# Minibinder variants against cytidylate kinase

The target is cytidylate kinase: MLITISGLHGTGKSTVGRILAEKLNLDYYSTGNAFRSLAEEYTMSLEEFSKYVETHPHIDKKLDQKIVEMASQNDDLVVESLLSGYLLKNKADYTILLKAPLKTRLQRMMERDETNYQEKLEETKIREESEIARFKELYNINIIDKSLQKNTFNIIINTKNLSIEEVVTKILEIVEKKKSDTT

Starting binder: MTIEELVKIFDELFDKVDERHEKLPNIVIQKGNSGSSEDAFDEHPKLEQAEQRLKDIFRLIREYQNGNKDEEIKEEIAYQLEILKEFLEQ

Structure prediction before any mutation:
């Protein structure tokens, strides 16, 4: 079973992805895992590699290739990344998009980072605009296009007012019900 | 209007966007069970567009606060806040 989990920062995607993988007895692979793997291949610290990537935009494509490669080598996987649903649409059994309102995402990130609201809003704006621009430039994919989201993701969940456990439970109900129907 | 008054209006509109999100269902799309119910939740794209406007207005506020206090930037902030307010009243 191959599942992709996508979402902007503060939607809970990495926590949901790890717990979902554990409960379904699947492996877990993230953009962070791909990034660490490439940094190691380049013999750089994570900090050095982060700066290197800023001036070497072709590396972003290598990160995406690492994710696709991992999904080709392992049939029992949860892949967590912003782009994985789009790249793996035709291979994944489930493509999941987690959403949350901007204020909710900021509040969740503030609670982890002990930052103020305006600093987090500014950081989030820069990060998200950079990711959107990158995907448009490299793949001609507009990840904020609602029609494309509807055509790419089997499951779209607004996580506002849901705990991580409640989100995982809702996904498991969908996945396990469909699995039961096919057996 | 002062920049402080404009920032207060920004914060109020931000809270209004969040309040409208409070009322939306948690499952927006679930293909394979019903397949057609997702189109009934057109409010999500509308609120996400409002959030993009909030981010753009915040950039203008920061530009005014960190820059030369350009009156044209402040006038643009006021204009964009009014557009957002009208958008939310639809």
């Amino acid at each position: 079973m191959l599942i992709t989990i996508s979402g902007l920062h503060g939607t809970g995607k990495s926590t949901v992805g790890r717990i979902l993988a554990e409960k379904l007895n699947l492996d877990y692979y993230s953009t962070g895992n791909a990034f660490r793997s490439l940094a190691e291949e380049y013999t750089m610290s994570l900090e050095e590699f982060s700066k290197y990537v800023e001036t070497h935009p072709h590396i972003d494509k290598k990160l995406d290739q690492k994710i696709v490669e991992m999904a080709s080598q392992n049939d029992d996987l949860v892949v967590e990344s912003l782009l994985s649903g789009y790249l793996l649409k035709n291979k994944a059994d489930y493509t999941i998009l987690l959403k949350a309102p901007l204020k909710t995402r900021l509040q969740r990130m503030m609670e982890r980072d002990e930052t103020n609201y305006q600093e987090k809003l500014e950081e989030t704006k820069i990060r998200e605009e950079s990711e959107i621009a990158r995907f448009k430039e490299l793949y001609n994919i507009n990840i904020i296009d609602k029609s494309l989201q509807k055509n790419t993701f089997n499951i779209i969940i607004n996580t506002k007012n849901l705990s991580i456990e409640e989100v995982v439970t809702k996904i498991l109900e969908i996945v396990e019900k469909k699995k039961s129907d096919t057996t | 209007m002062t920049i402080e008054e404009l920032v207060k209006i920004f914060d109020e509109l931000f809270d209004k966007v969040d309040e409208r999100h409070e009322k939306l269902p948690n499952i927006v799309i679930q293909k394979g069970n019903s397949g057609s119910s997702e189109d009934a939740f057109d409010e999500h794209p509308k609120l996400e567009q409002a959030e993009q406007r909030l981010k753009d207005i915040f950039r203008l506020i920061r530009e005014y606060q960190n820059g030369n206090k350009d009156e044209e930037i402040k006038e643009e902030i006021a204009y964009q806040l009014e557009i957002l307010k009208e958008f939310l009243e639809q």

All structures and effects here are model predictions, with no experimental testing behind them.

## 1. I27E+D56I

The predicted consequence of I27E+D56I is weaker binding than the parent, meaning the best design so far, here the starting binder. The parent's loop residue I27 grazes target I156 and K170, while D56 in helix 2 forms a salt bridge with target K125 near the like-charged E129. The variant cannot be placed reliably, so losing that bridge is only a possible cause.

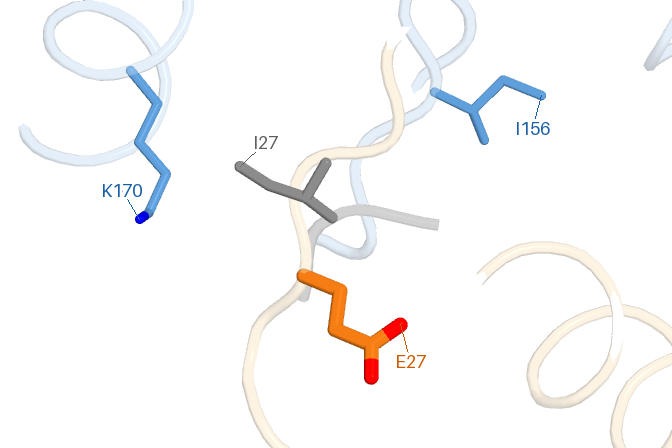
I27E beside target I156 and K170, with the old side chain gray, the new one orange and target residues blue. Each close-up shows one of several predicted models, with close polar atoms joined by dashes; the description keeps to bonds found in a majority of the models.

## 2. N26W+R62Q

N26W+R62Q is a predicted loss for binding. The parent's loop residue N26 hydrogen-bonds to the backbone of target N158 and K160, and R62 in helix 2 pairs with target E122. No dependable complex emerges, but tryptophan probably cannot reproduce those hydrogen bonds, and glutamine lacks the charge for a salt bridge.

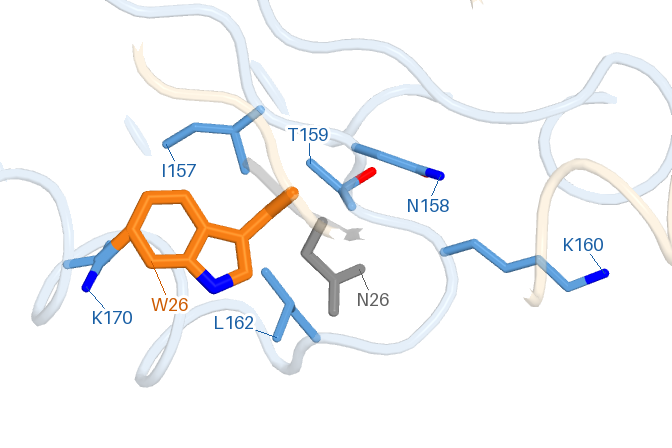
N26W with target N158, K160 and L162 among its neighbors.

## 3. H21Y+V28I

For binding to the target, H21Y+V28I is predicted to be beneficial. In helix 1, Y21 keeps histidine's contact with target P101 and also reaches K160. On the binder's strand, I28 retains the backbone hydrogen bond and packing with target I156 and adds N158. Either larger side chain may improve the fit, and this variant becomes the parent.

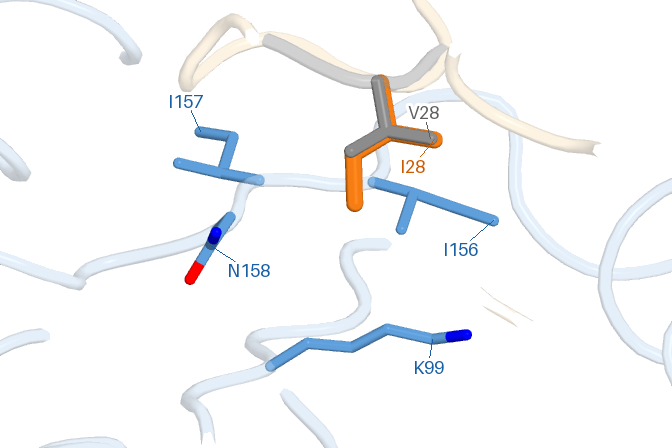
V28I with target K99, I156, I157 and N158.

## 4. D18L+Q30F

D18L+Q30F weakens modelled binding. Binder L18 in helix 1 adds target P101 to its K103 contact, and F30 on the strand adds target Y94 and I155 to I174. However, binder I28 stops packing against the target and Y21 loses target K160, suggesting that the new contacts come at the expense of existing ones.

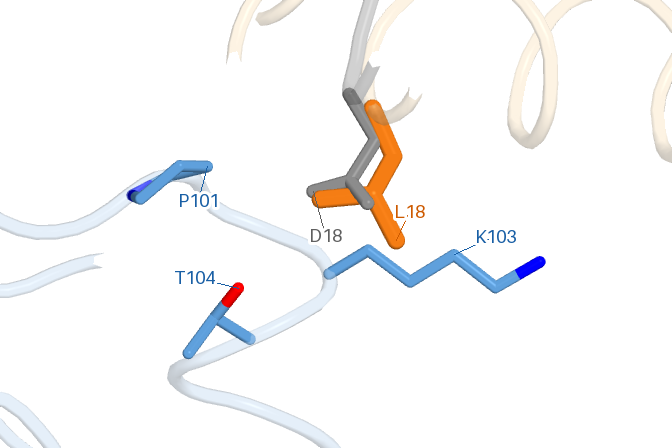
D18L with target P101, K103 and T104.

## 5. H44F+R59Q

H44F+R59Q, both in helix 2, is a computed gain for binding. Binder F44 keeps histidine's contact with target N158 and also lies against K99. Q59 still touches target K125 and now hydrogen-bonds to it. Better packing at 44 or relief of arginine–lysine repulsion at 59 could explain the gain, and both mutations carry forward.

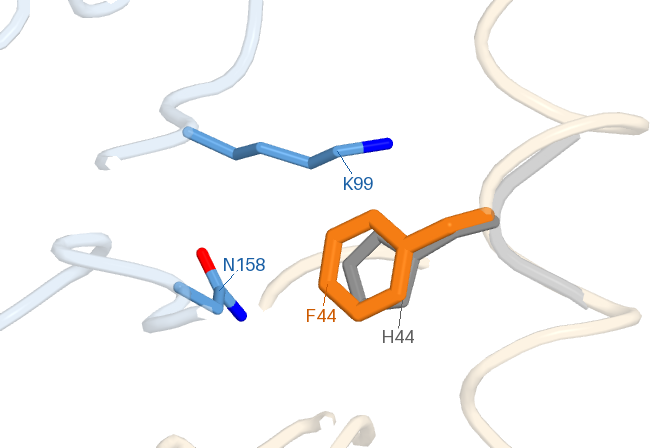
H44F with target K99 and N158.

## 6. F41G+F44R

For predicted binding, F41G+F44R is strongly detrimental. In the parent's helix 2, F41 rests against target K150 and I156, and F44 against target K99 and N158. The variant has no reliable bound structure. Plausibly, glycine removes packing and loosens the helix, while arginine brings positive charge close to target lysines.

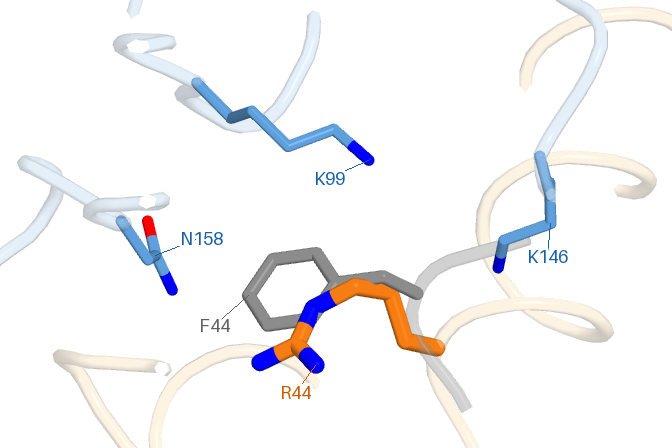
F44R with target K99, K146 and N158.

## 7. Y21N+F44E

The expected consequence of Y21N+F44E is roughly preserved binding. Binder N21 still touches target P101, while E44 trades aromatic packing for salt bridges with target K99 and K146. Charge pairing may compensate for the lost ring. The parent stays unchanged.

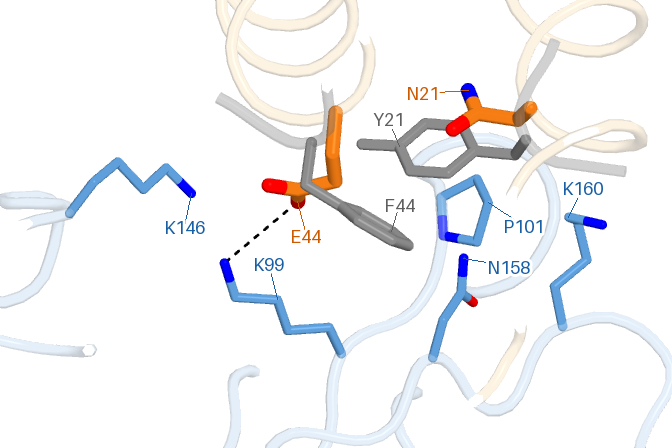
Y21N+F44E with target K99, P101, K146, N158 and K160.

## 8. N26L+D56W

N26L+D56W is a loss for modelled binding. Binder L26 keeps its main-chain hydrogen bond with target N158 and its L162 contact, but lacks asparagine's additional bonds to the target backbone. W56 gives up the salt bridge to target K125 without finding a stable partner, and binder I29 loses a backbone bond to target I156. These missing polar links probably contribute.

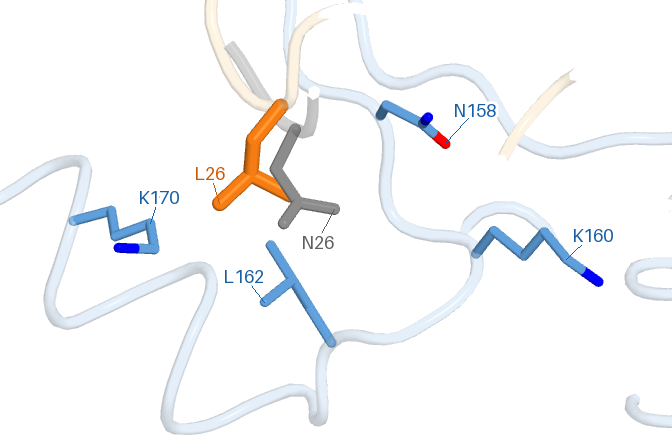
N26L with target N158, K160, L162 and K170.

## 9. F14N+I29V

For binding, F14N+I29V is predicted to be detrimental. In helix 1, F14 nestles among target L102, K103, L106 and Y117, whereas N14 only brushes K103. On the strand, V29 holds on to target I156 but loses K150. Reduced nonpolar contact is a likely cause, though the two mutations' shares cannot be separated.

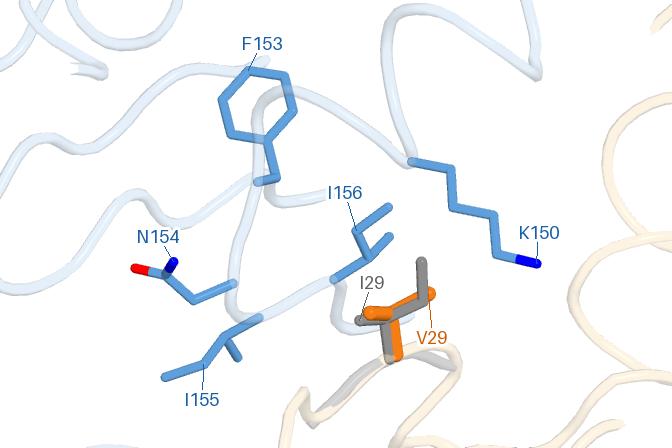
I29V with target K150 and F153 through I156.

## 10. F14M+P25L

F14M+P25L greatly weakens predicted binding. Methionine replaces the ring that fits among target L102, K103, L106 and Y117. The parent's P25 makes only glancing contact with target N158, but its rigidity may shape the loop. Without a trustworthy model of the complex, both explanations remain tentative.

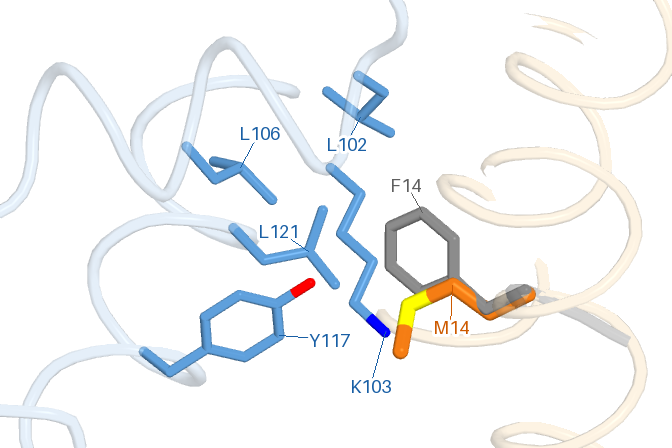
F14M overlaid on the parent's pose, with target L102, K103, L106, Y117 and L121.

## 11. E51D+F58K

E51D+F58K, both in helix 2, is an expected loss for binding. The shorter D51 keeps its hydrogen bond to the backbone of target L102 but no longer reaches P101. Binder K58 still contacts target Q118 and L121 and adds a hydrogen bond to Q118, though lysine may cover that leucine less well than a ring does.

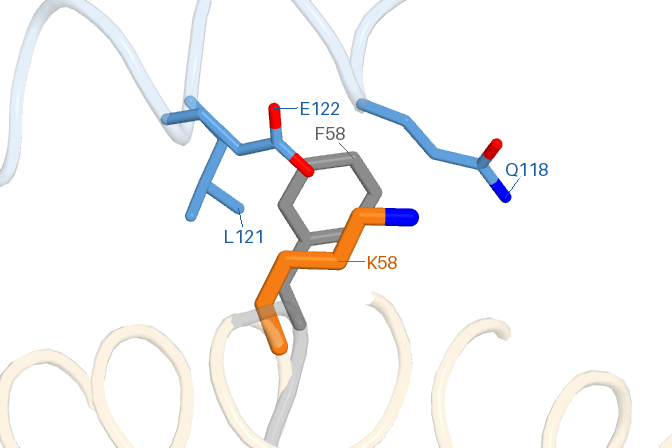
F58K with target Q118, L121 and E122.

## 12. D42N+Q59W

For computed binding, D42N+Q59W is strongly beneficial. In helix 2, N42 replaces a salt bridge to target K146 with a hydrogen bond. Where Q59 touched only target K125, W59 spreads across E122, K125 and I126. The broad indole ring seems the likelier contributor, although neither mutation is tested alone. This variant becomes the parent.

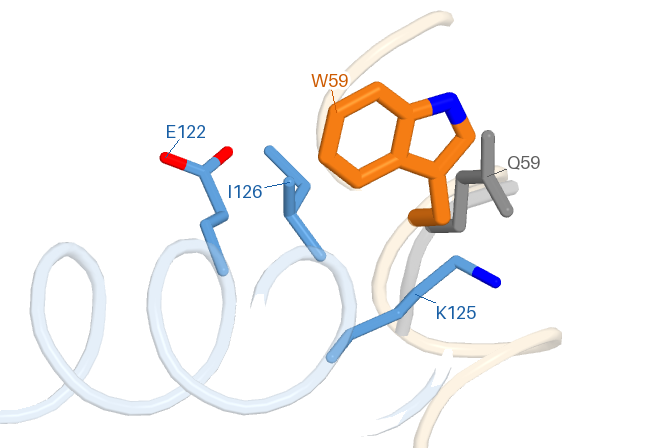
Q59W with target E122, K125 and I126.

## 13. I28Y+E51D

The modelled consequence of I28Y+E51D is weakened binding. Binder Y28 contacts target I156 and N158 just as isoleucine does, while D51 again loses target P101. Binder N26 also loses hydrogen bonds to the backbone of target N158 and K160, perhaps because the bulky tyrosine shifts the adjoining loop.

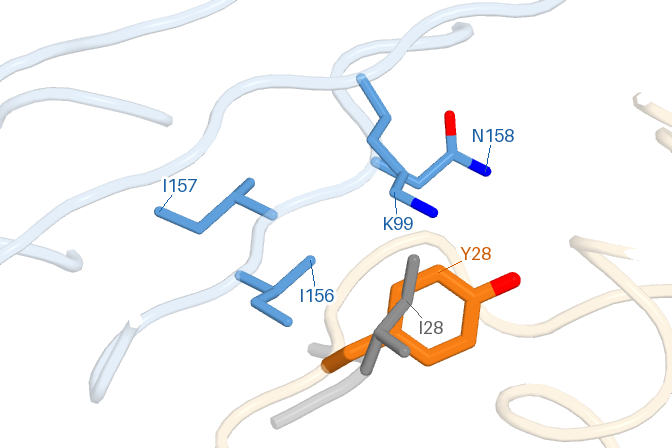
I28Y with target K99, I156, I157 and N158.

## 14. F44Y+E51Y

F44Y+E51Y is a large predicted loss for binding. Both tyrosines keep the old contacts, and Y44 adds a hydrogen bond to target N158, so the local contacts do not explain the result. Elsewhere, binder I28 loses its packing and D18 its salt bridge to target K160, which may mean the extra bulk displaces the binder.

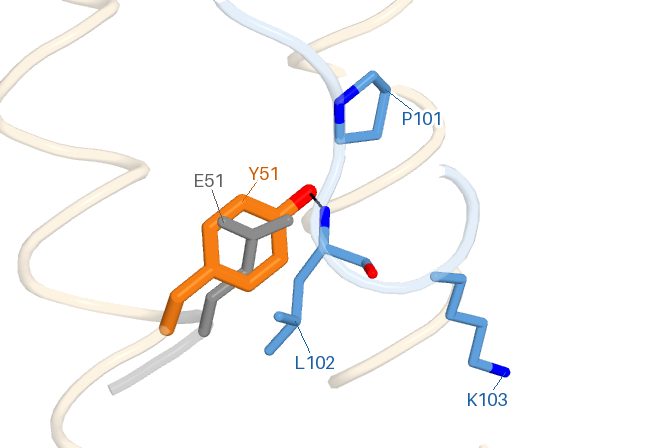
E51Y with target P101, L102 and K103.

## 15. D15M+W59K

For binding to the target, D15M+W59K is expected to be strongly detrimental. In helix 1, M15 touches target K103 but cannot form aspartate's salt bridge. Binder K59 loses target E122 and I126, keeping only the like-charged K125. Both poorer packing and poorer charge matching probably count against it.

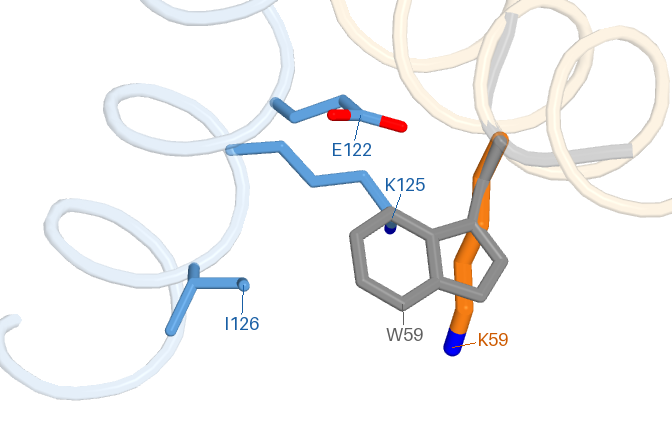
W59K with target E122, K125 and I126.

## The resulting design and what the target wants

The best design is variant 12, with far better predicted binding than the start and a confidently modelled interface. It carries H21Y+V28I+D42N+H44F+R59W.

Final sequence: MTIEELVKIFDELFDKVDERYEKLPNIIIQKGNSGSSEDAFNEFPKLEQAEQRLKDIFWLIREYQNGNKDEEIKEEIAYQLEILKEFLEQ

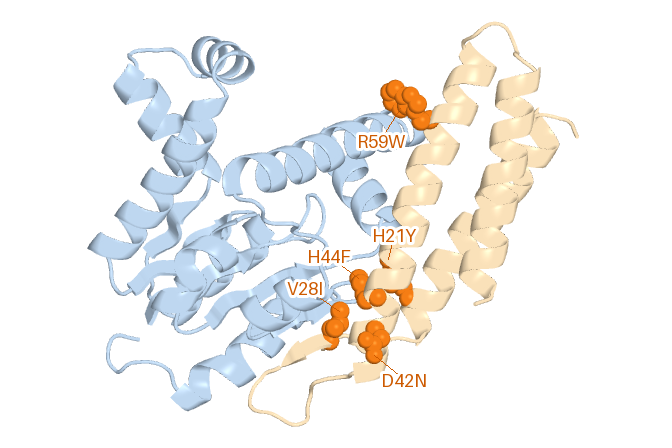
The final complex, with the target pale blue, the binder pale orange and side chains that differ from the start as orange spheres.

Because the mutations come in pairs, preferences at single positions are inferences. The predictions favor a binder strand whose backbone pairs with target N154 and I156, with isoleucines at 28 and 29. Just before it, they favor asparagine at 26 to bond with the target backbone.

On the binder's helices, they favor aromatic packing: F14 near target L102 and Y117, F41 against K146 and K150, F58 on L121, and W59 across E122, K125 and I126. Binder Y21 and F44 are more negotiable, since asparagine and glutamate together do about as well. Acidic residues at binder 15, 18, 22, 48 and 56 complement the target's lysines, R62 pairs with target E122, and E51 has the length to reach both target P101 and L102.

The predictions argue against positive charge at binder 44 or 59, removing the rings at 14, 41 or 58, and replacing polar residues at 15, 18, 26 or 56 with hydrophobic ones. Extra bulk looks worthwhile only where it leaves the strand's packing and the loop's hydrogen bonds largely intact.